A glutamate sits on a strand of the target, a metallophosphoesterase family protein from Eubacteriales, with other acidic side chains clustered around it. The binder facing it is a nanobody. The structures and binding outcomes described here all come from computation, and none has been measured.

Target sequence: MRLGVISDTHGVLRDEVIEKLKGCDYIIHAGDVGGKEIIDKLEGITKTFVVRGNNDKDQWGLTLPEYKEIEMDEVLIYFVHNKADIPKDLKEVDLVIYGHSHKFSNEKIDNIVYLNYMI

Starting nanobody: QVQLVESGGGLVQAGGSLRLSCAVSGRTSSVISVGWFRQAPGKEREFVAGINLRKDRTYVADSAKGRFTISRDNAKNSVYLQMDSLKPEDTALYYCAARDYSKVFEYEDEESYDYWGQGTQVTVSS

The two are predicted to dock like this:
Amino acid sequence: MRLGVISDTHGVLRDEVIEKLKGCDYIIHAGDVGGKEIIDKLEGITKTFVVRGNNDKDQWGLTLPEYKEIEMDEVLIYFVHNKADIPKDLKEVDLVIYGHSHKFSNEKIDNIVYLNYMI
Amino acid sequence: QVQLVESGGGLVQAGGSLRLSCAVSGRTSSVISVGWFRQAPGKEREFVAGINLRKDRTYVADSAKGRFTISRDNAKNSVYLQMDSLKPEDTALYYCAARDYSKVFEYEDEESYDYWGQGTQVTVSS
Repeated sequence: MRLGVISDTHGVLRDEVIEKLKGCDYIIHAGDVGGKEIIDKLEGITKTFVVRGNNDKDQWGLTLPEYKEIEMDEVLIYFVHNKADIPKDLKEVDLVIYGHSHKFSNEKIDNIVYLNYMI
Repeated sequence: QVQLVESGGGLVQAGGSLRLSCAVSGRTSSVISVGWFRQAPGKEREFVAGINLRKDRTYVADSAKGRFTISRDNAKNSVYLQMDSLKPEDTALYYCAARDYSKVFEYEDEESYDYWGQGTQVTVSS
């Protein structure tokens, strides 16, 4: 299973990013989308899950959940836009994905992988 | 096949408590997760709480946090929803739902669940 992780598109989805996301089984967008048209394009590739970022304030953006917990195969994934909003109760969570920061981070703490920003 | 039967509903005064039961039968070993949903008259059905039976992880909707607790009894193939500090707005038909293995599962998404009970009524008087 290949999971595409993207965030902070801010209304722009370049062709080279689309090409890199082809072949993913699922896509997670960790917020600051910049409009429904971005998600529509990603859905054209594969099933996409999305959370609301700080700048997703339009009528459509306000319908987005602030966080999500999903299971992909046997991997329990929690994702949220801001690192500060990650809850303390992560029992049995395998992967935490967040956005907002424009720096890549891949950390493993207490058997939980924390992943930030993968444009 | 999996069958779900809810019980434990009834009339209760505000501030009171009820415990709902979801008895799971049939291919019980295939059930990975159970969720509770509710539907008030004239409203959309909404997620209340869920449990992943394999990981023993619970997930509770914001409207129910601090008041409702989901648990299970494997020997009885049952899942429980303990509802405390009940309010009139908790009045609804409560359903349990269960899912088999799937590549993707979301607790709050009704379409992620494969089996549904008939519901049990909870009425909270003011």

Numbering runs sequentially along each chain, not by an antibody scheme. The glutamate is target E71, which shares its strand with K68, E69 and I70. Target D73, E74, E92 and D94 lie in nearby loops, while Y26, F49 and L76 offer nonpolar surface on strands. The starting nanobody meets this site with CDR2 and CDR3. Each design below is made from, and compared with, the best one so far, called the incumbent.

What happens with V31P in CDR1 and E110A in CDR3? The design is favored by the calculation and becomes the incumbent. Neither position holds a lasting contact with the target, before or after. Elsewhere, binder R54 settles against target E74, binder Y59 trades its contact with target Y67 for a hydrogen bond to E69, and binder Y101 loses its hydrogen bond to target D73. Proline may stiffen its loop, and alanine removes a negative charge from a binder facing an acidic site, but neither swap is tested alone.

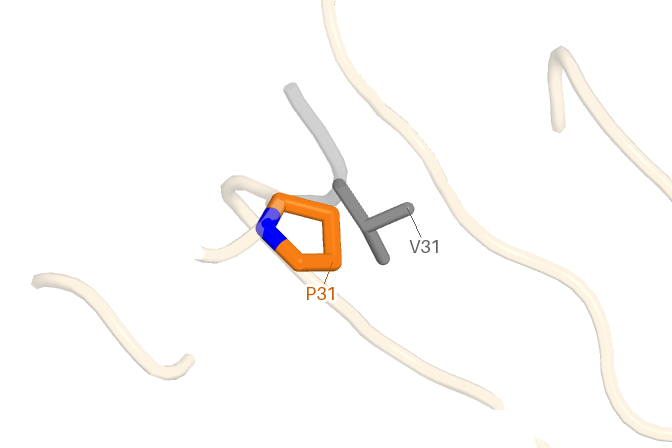
The V31P swap has no target residue near enough to draw; close-ups show old side chains in gray, new ones in orange and target residues in blue. Dashes in these pictures mark polar contacts in a single prediction; only those that persist from model to model count as bonds in the text.

How do K55M and R57Y fare together in CDR2? The calculation strongly disfavors them. In the incumbent, binder K55 lies against target L76 and E92 and forms a salt bridge with D94. Binder R57 pairs with target E69 and D89 and hydrogen-bonds to the backbone of D89 and K91. The new design cannot be placed reliably on the target, plausibly because neither methionine nor tyrosine offers these acids a positive charge.

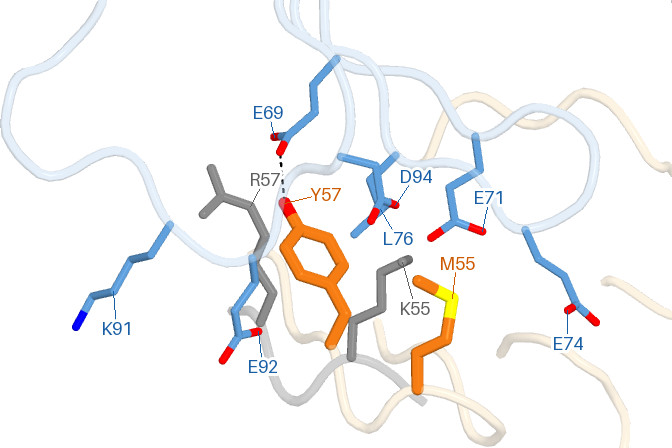
R57Y and K55M are shown with target E69, E71, E74, L76, K91, E92 and D94.

What about N52K with Y59L, also in CDR2? This pair is heavily disfavored, and the incumbent stays. Binder N52 had hydrogen-bonded to target E71, while binder Y59 rested against target E69 and hydrogen-bonded to it. Leucine cannot make that bond, and lysine may be too long for the asparagine's place, though with no dependable model of the complex, the cause stays open.

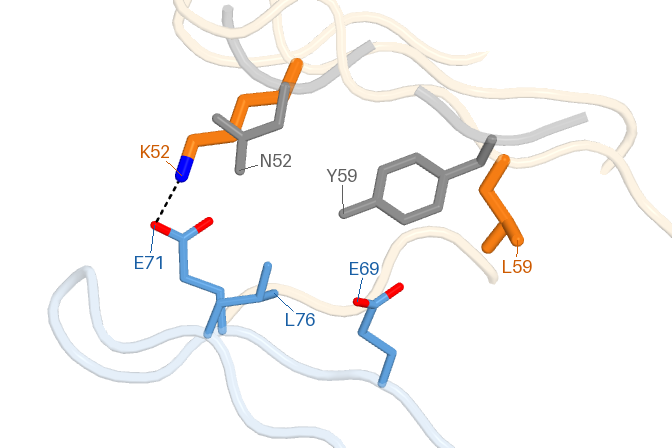
N52K and Y59L appear beside target E69, E71 and L76.

Where do the CDR3 swaps E106R and Y107Q lead? They lead to a design the calculation disfavors by a wide margin, with no settled binding position. Binder E106 had touched target F49 and I70 and formed a salt bridge with K68, and binder Y107 had leaned on target E69. Arginine would put like charges together at target K68, a likely penalty, but the loss of the tyrosine ring may also count.

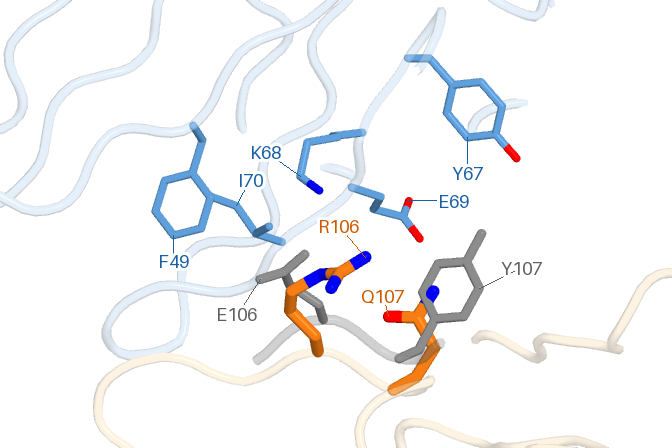
E106R and Y107Q are drawn with target F49, Y67, K68, E69 and I70.

What follows from R57T in CDR2 and R99P in CDR3? The result is sharply disfavored, and its placement is uncertain. Threonine is short and neutral, so it cannot replace the salt bridges from binder R57 to target E69 and D89. Proline gives up the one from binder R99 to target E71 and may also distort the base of CDR3.

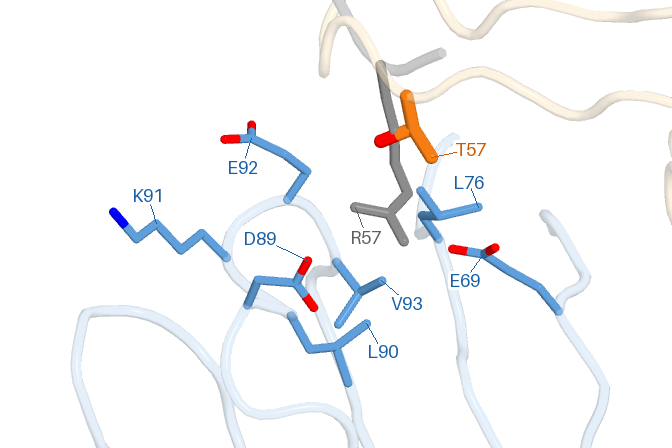
R57T is shown among target E69, L76, D89, K91 and E92.

How does the calculation treat R54V with R57Y in CDR2? It disfavors them strongly and finds no convincing arrangement of the complex. Binder R54 had formed salt bridges with target E71 and E74, which valine cannot do, and the charge at binder position 57 is gone again. Removing these arginines probably leaves too little attraction to the acidic surface.

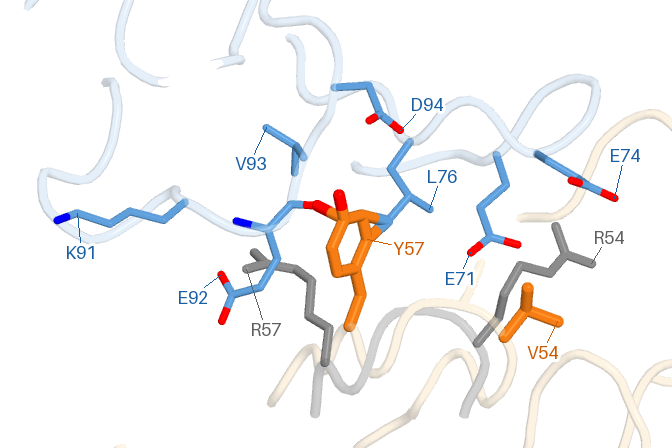
R57Y and R54V appear with target E71, E74, L76, K91, E92 and D94.

What comes of K55I and Y59H in CDR2? They too are greatly disfavored, and the binding geometry is unresolved. Isoleucine might suit target L76, but it cannot supply the salt bridge that binder K55 makes with target D94. Histidine is shorter than binder Y59 and may not reach target E69 in the same way. Either change could be responsible.

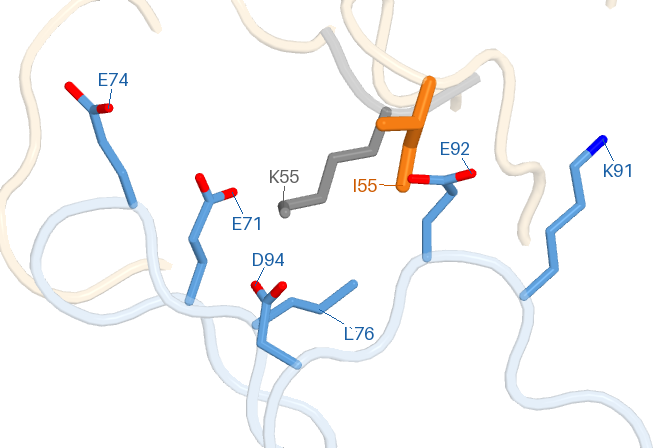
K55I, laid onto the earlier design's pose, is shown with target E71, E74, L76, K91, E92 and D94.

What is the effect of D56S in CDR2 with K103F in CDR3? The calculation neither favors nor disfavors the design, so the incumbent is kept. Binder D56 only grazed target K91, and serine makes no lasting contact. Binder F103 keeps the main-chain hydrogen bond to target D73 and lays its ring against M1, Y26 and D73. Binder R57 gains contact with target V93, while binder E106 leaves target I70. The backbone at binder position 103 seems to matter more than the lysine's charge.

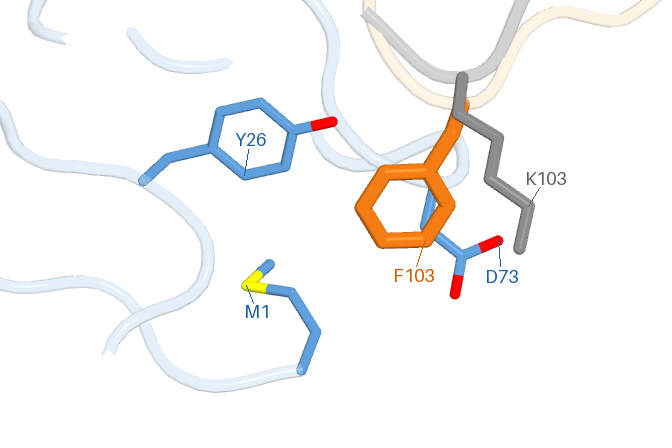
K103F is drawn next to target M1, Y26 and D73.

How does CDR3 respond to R99F and Y107Q? The design is disfavored by the calculation. Binder F99 cannot form the arginine's salt bridge with target E71, and binder Q107 does not take over the tyrosine's contact with target E69. Neither engages the target in any sustained way, and binder R57 also loses its salt bridge with target D89. These losses probably explain the decline, though their shares are unknown.

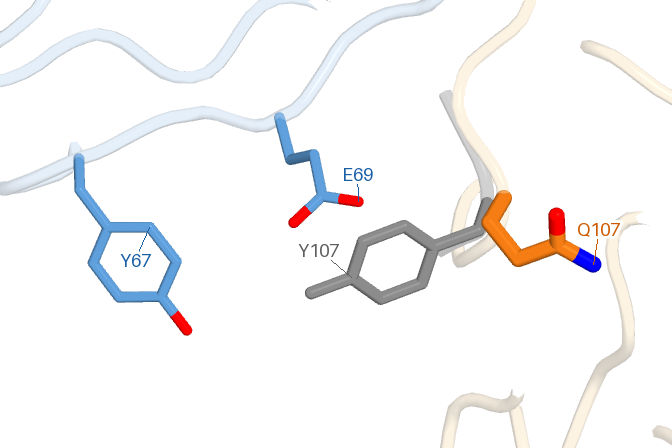
Y107Q is shown near target Y67 and E69.

What if R54V in CDR2 is paired with K103V in CDR3? The calculation comes out strongly against the pair, leaving no trustworthy complex to inspect. Valine cannot keep the salt bridges from binder R54 to target E71 and E74. Since binder position 103 accepted phenylalanine, R54V is the likelier cause, although a branched valine could disturb the main-chain bond to target D73.

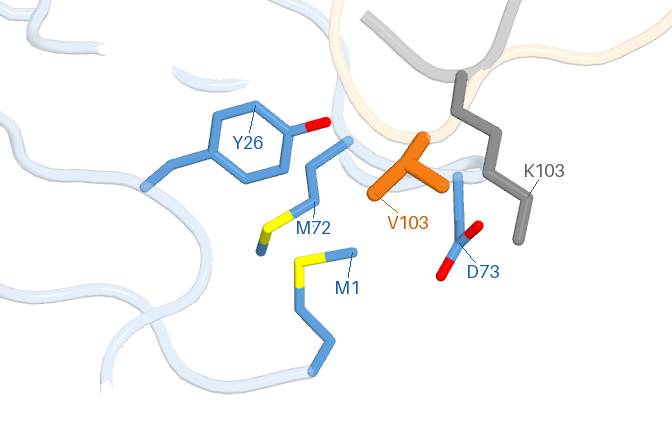
K103V appears with target M1, Y26, M72 and D73.

How do N52R and D56W perform in CDR2? They are disfavored, and the incumbent stands. Binder R52 turns the asparagine's hydrogen bond with target E71 into a salt bridge, while binder W56 merely brushes target K91 and E92. However, binder R54 loses its salt bridge with target E71 and its close fit against E74, and binder K55 slips off target L76. The bulkier residues may displace neighbors that were already well placed.

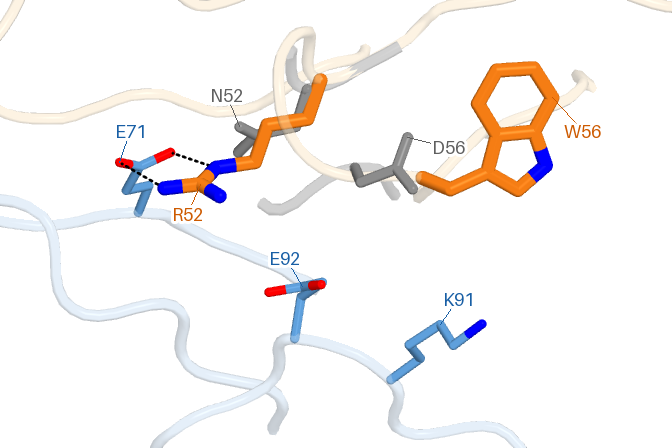
N52R and D56W are drawn with target E71, K91 and E92.

What does K55R in CDR2 do alone? It is favored by the calculation and carried forward in the new incumbent. Binder R55 keeps the lysine's contacts with target L76, E92 and D94, adds a salt bridge with E71, and hydrogen-bonds to the backbone of E74 and E92. Elsewhere, binder E108 pairs with target K68, and binder R57 lets go of target D89. The gain belongs to this swap, probably because arginine keeps the positive charge while its broad, flat tip can donate hydrogen bonds in several directions.

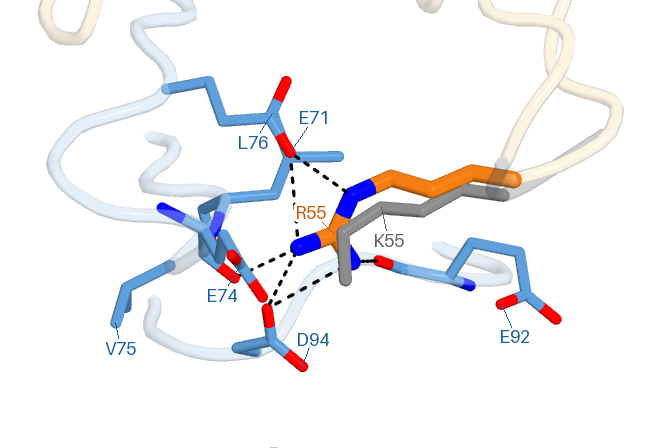
K55R is shown among target E71, E74, V75, L76, E92 and D94.

With that arginine in place, what do R57T in CDR2 and R99M in CDR3 yield? The design is heavily disfavored and has no reliable placement. Binder R57 had paired with target E69 and bonded to the backbone of K91, while binder R99 had paired with target E71. Methionine offers length without charge, and threonine offers neither. Binder R55 apparently cannot cover the combined loss.

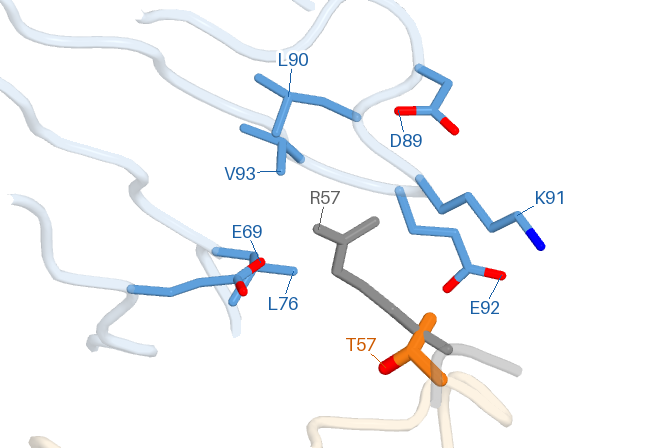
R57T appears beside target E69, L76, D89, K91 and E92.

What is the verdict on Y59K in CDR2 with R99I in CDR3? The calculation disfavors it. Binder K59 replaces the tyrosine's hydrogen bond to target E69 with a salt bridge, but binder I99 loses hold of target E71. Binder F105 and Y107 pick up contacts with that glutamate, Y107 leaves target E69, and binder R57 takes over target L76 as binder R55 loosens against L76 and E92. The new ion pair does not appear to repay the lost arginine and this rearrangement.

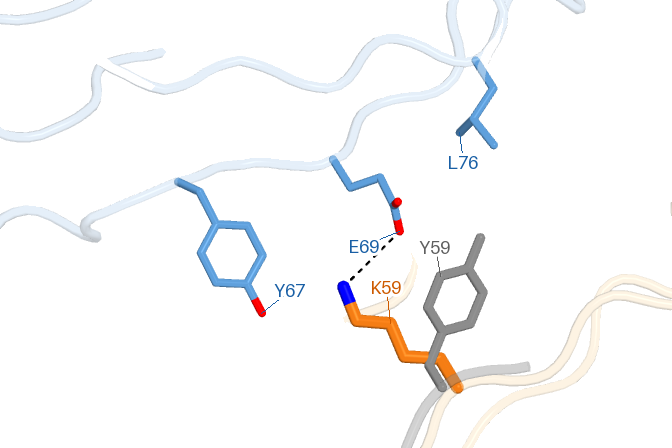
Y59K is drawn with target Y67, E69 and L76.

What results from V104G and E106D in CDR3? This design is disfavored by a large margin. Binder V104 had nestled against target Y26 and F49, which glycine only skims. Binder D106 keeps the salt bridge with target K68 and the contact with I70, but not the one with F49. The main-chain bond from binder K103 to target D73 disappears, as does the pairing of binder E108 with target K68. Glycine probably both vacates a hydrophobic patch and loosens the loop.

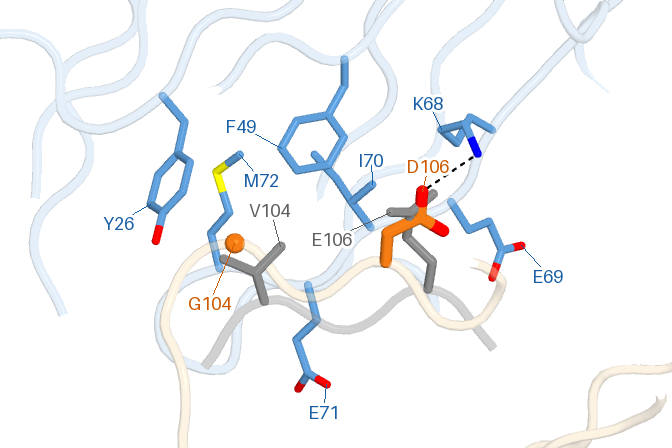
E106D and V104G are shown with target Y26, F49, K68, E69, I70, E71 and M72.

How do R55N in CDR2 and V104L in CDR3 compare with the incumbent? The calculation strongly disfavors them and cannot position the binder with any assurance. Asparagine lacks the reach and charge with which binder R55 links target E71 and D94. Leucine remains hydrophobic but may fit target Y26 and F49 less well than valine. The effects cannot be separated.

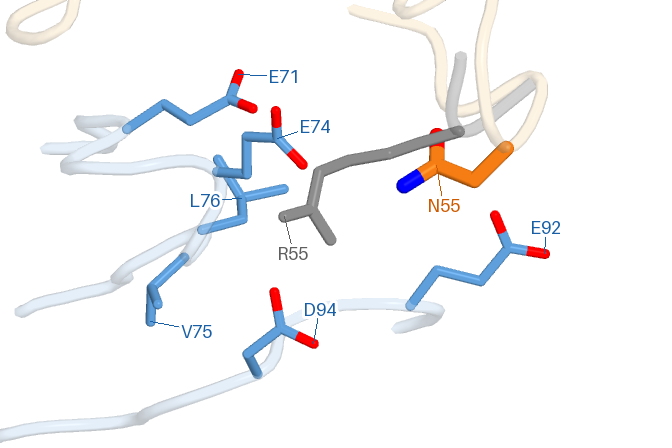
R55N appears among target E71, E74, V75, L76, E92 and D94.

What happens when E106D is combined with D109N in CDR3? The pair is favored by the calculation, and this design becomes the incumbent. Binder D106 holds target K68 and I70 while giving up F49. Binder position 109 has no lasting target contact with either residue, and binder R54 loses its salt bridge with target E71. The contacts do not explain the gain, although shedding a negative charge may help near an acidic surface. The result also points to V104G as the main liability when it accompanied E106D.

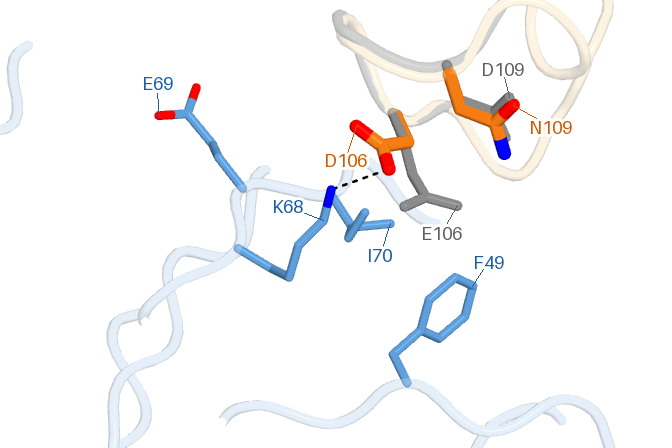
E106D and D109N are drawn with target F49, K68, E69 and I70.

This last incumbent is the best design overall, carrying V31P, K55R, E106D, D109N and E110A. The calculation strongly favors it over the starting nanobody, though its predicted interface is only moderately confident.

Final nanobody: QVQLVESGGGLVQAGGSLRLSCAVSGRTSSPISVGWFRQAPGKEREFVAGINLRRDRTYVADSAKGRFTISRDNAKNSVYLQMDSLKPEDTALYYCAARDYSKVFDYENAESYDYWGQGTQVTVSS

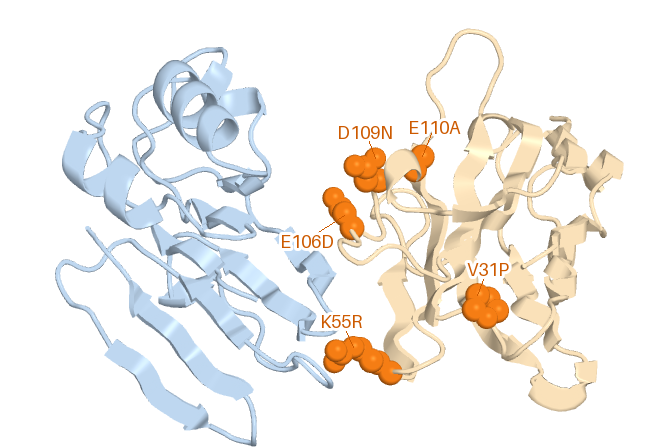
The whole final complex shows the target in pale blue, the binder in pale orange and the side chains that differ from the start as orange spheres.

Against this target, the predictions favor long, positively charged side chains facing the acidic cluster. Binder R55 reaches target E71 and D94, binder R99 pairs with target E71, binder R54 with target E74, and binder R57 with target E69, which binder Y59 and Y107 also contact. Only the preference for arginine over lysine at binder position 55 is isolated by a single swap, so the rest is inferred from paired changes.

Along CDR3, the predictions favor keeping the main-chain hydrogen bonds from binder positions 103 and 105 to target D73 and E71, a compact hydrophobic valine at binder position 104 against target Y26 and F49, and acidic residues at binder positions 106 and 108 facing target K68. Both favored pairs of swaps also remove an acid that makes no lasting target contact. The changes to avoid, on this computed evidence, are neutral replacements at binder positions 54, 55, 57 and 99, glycine at 104, a positive charge opposite target K68, and long basic residues at binder position 52 that may crowd target E71.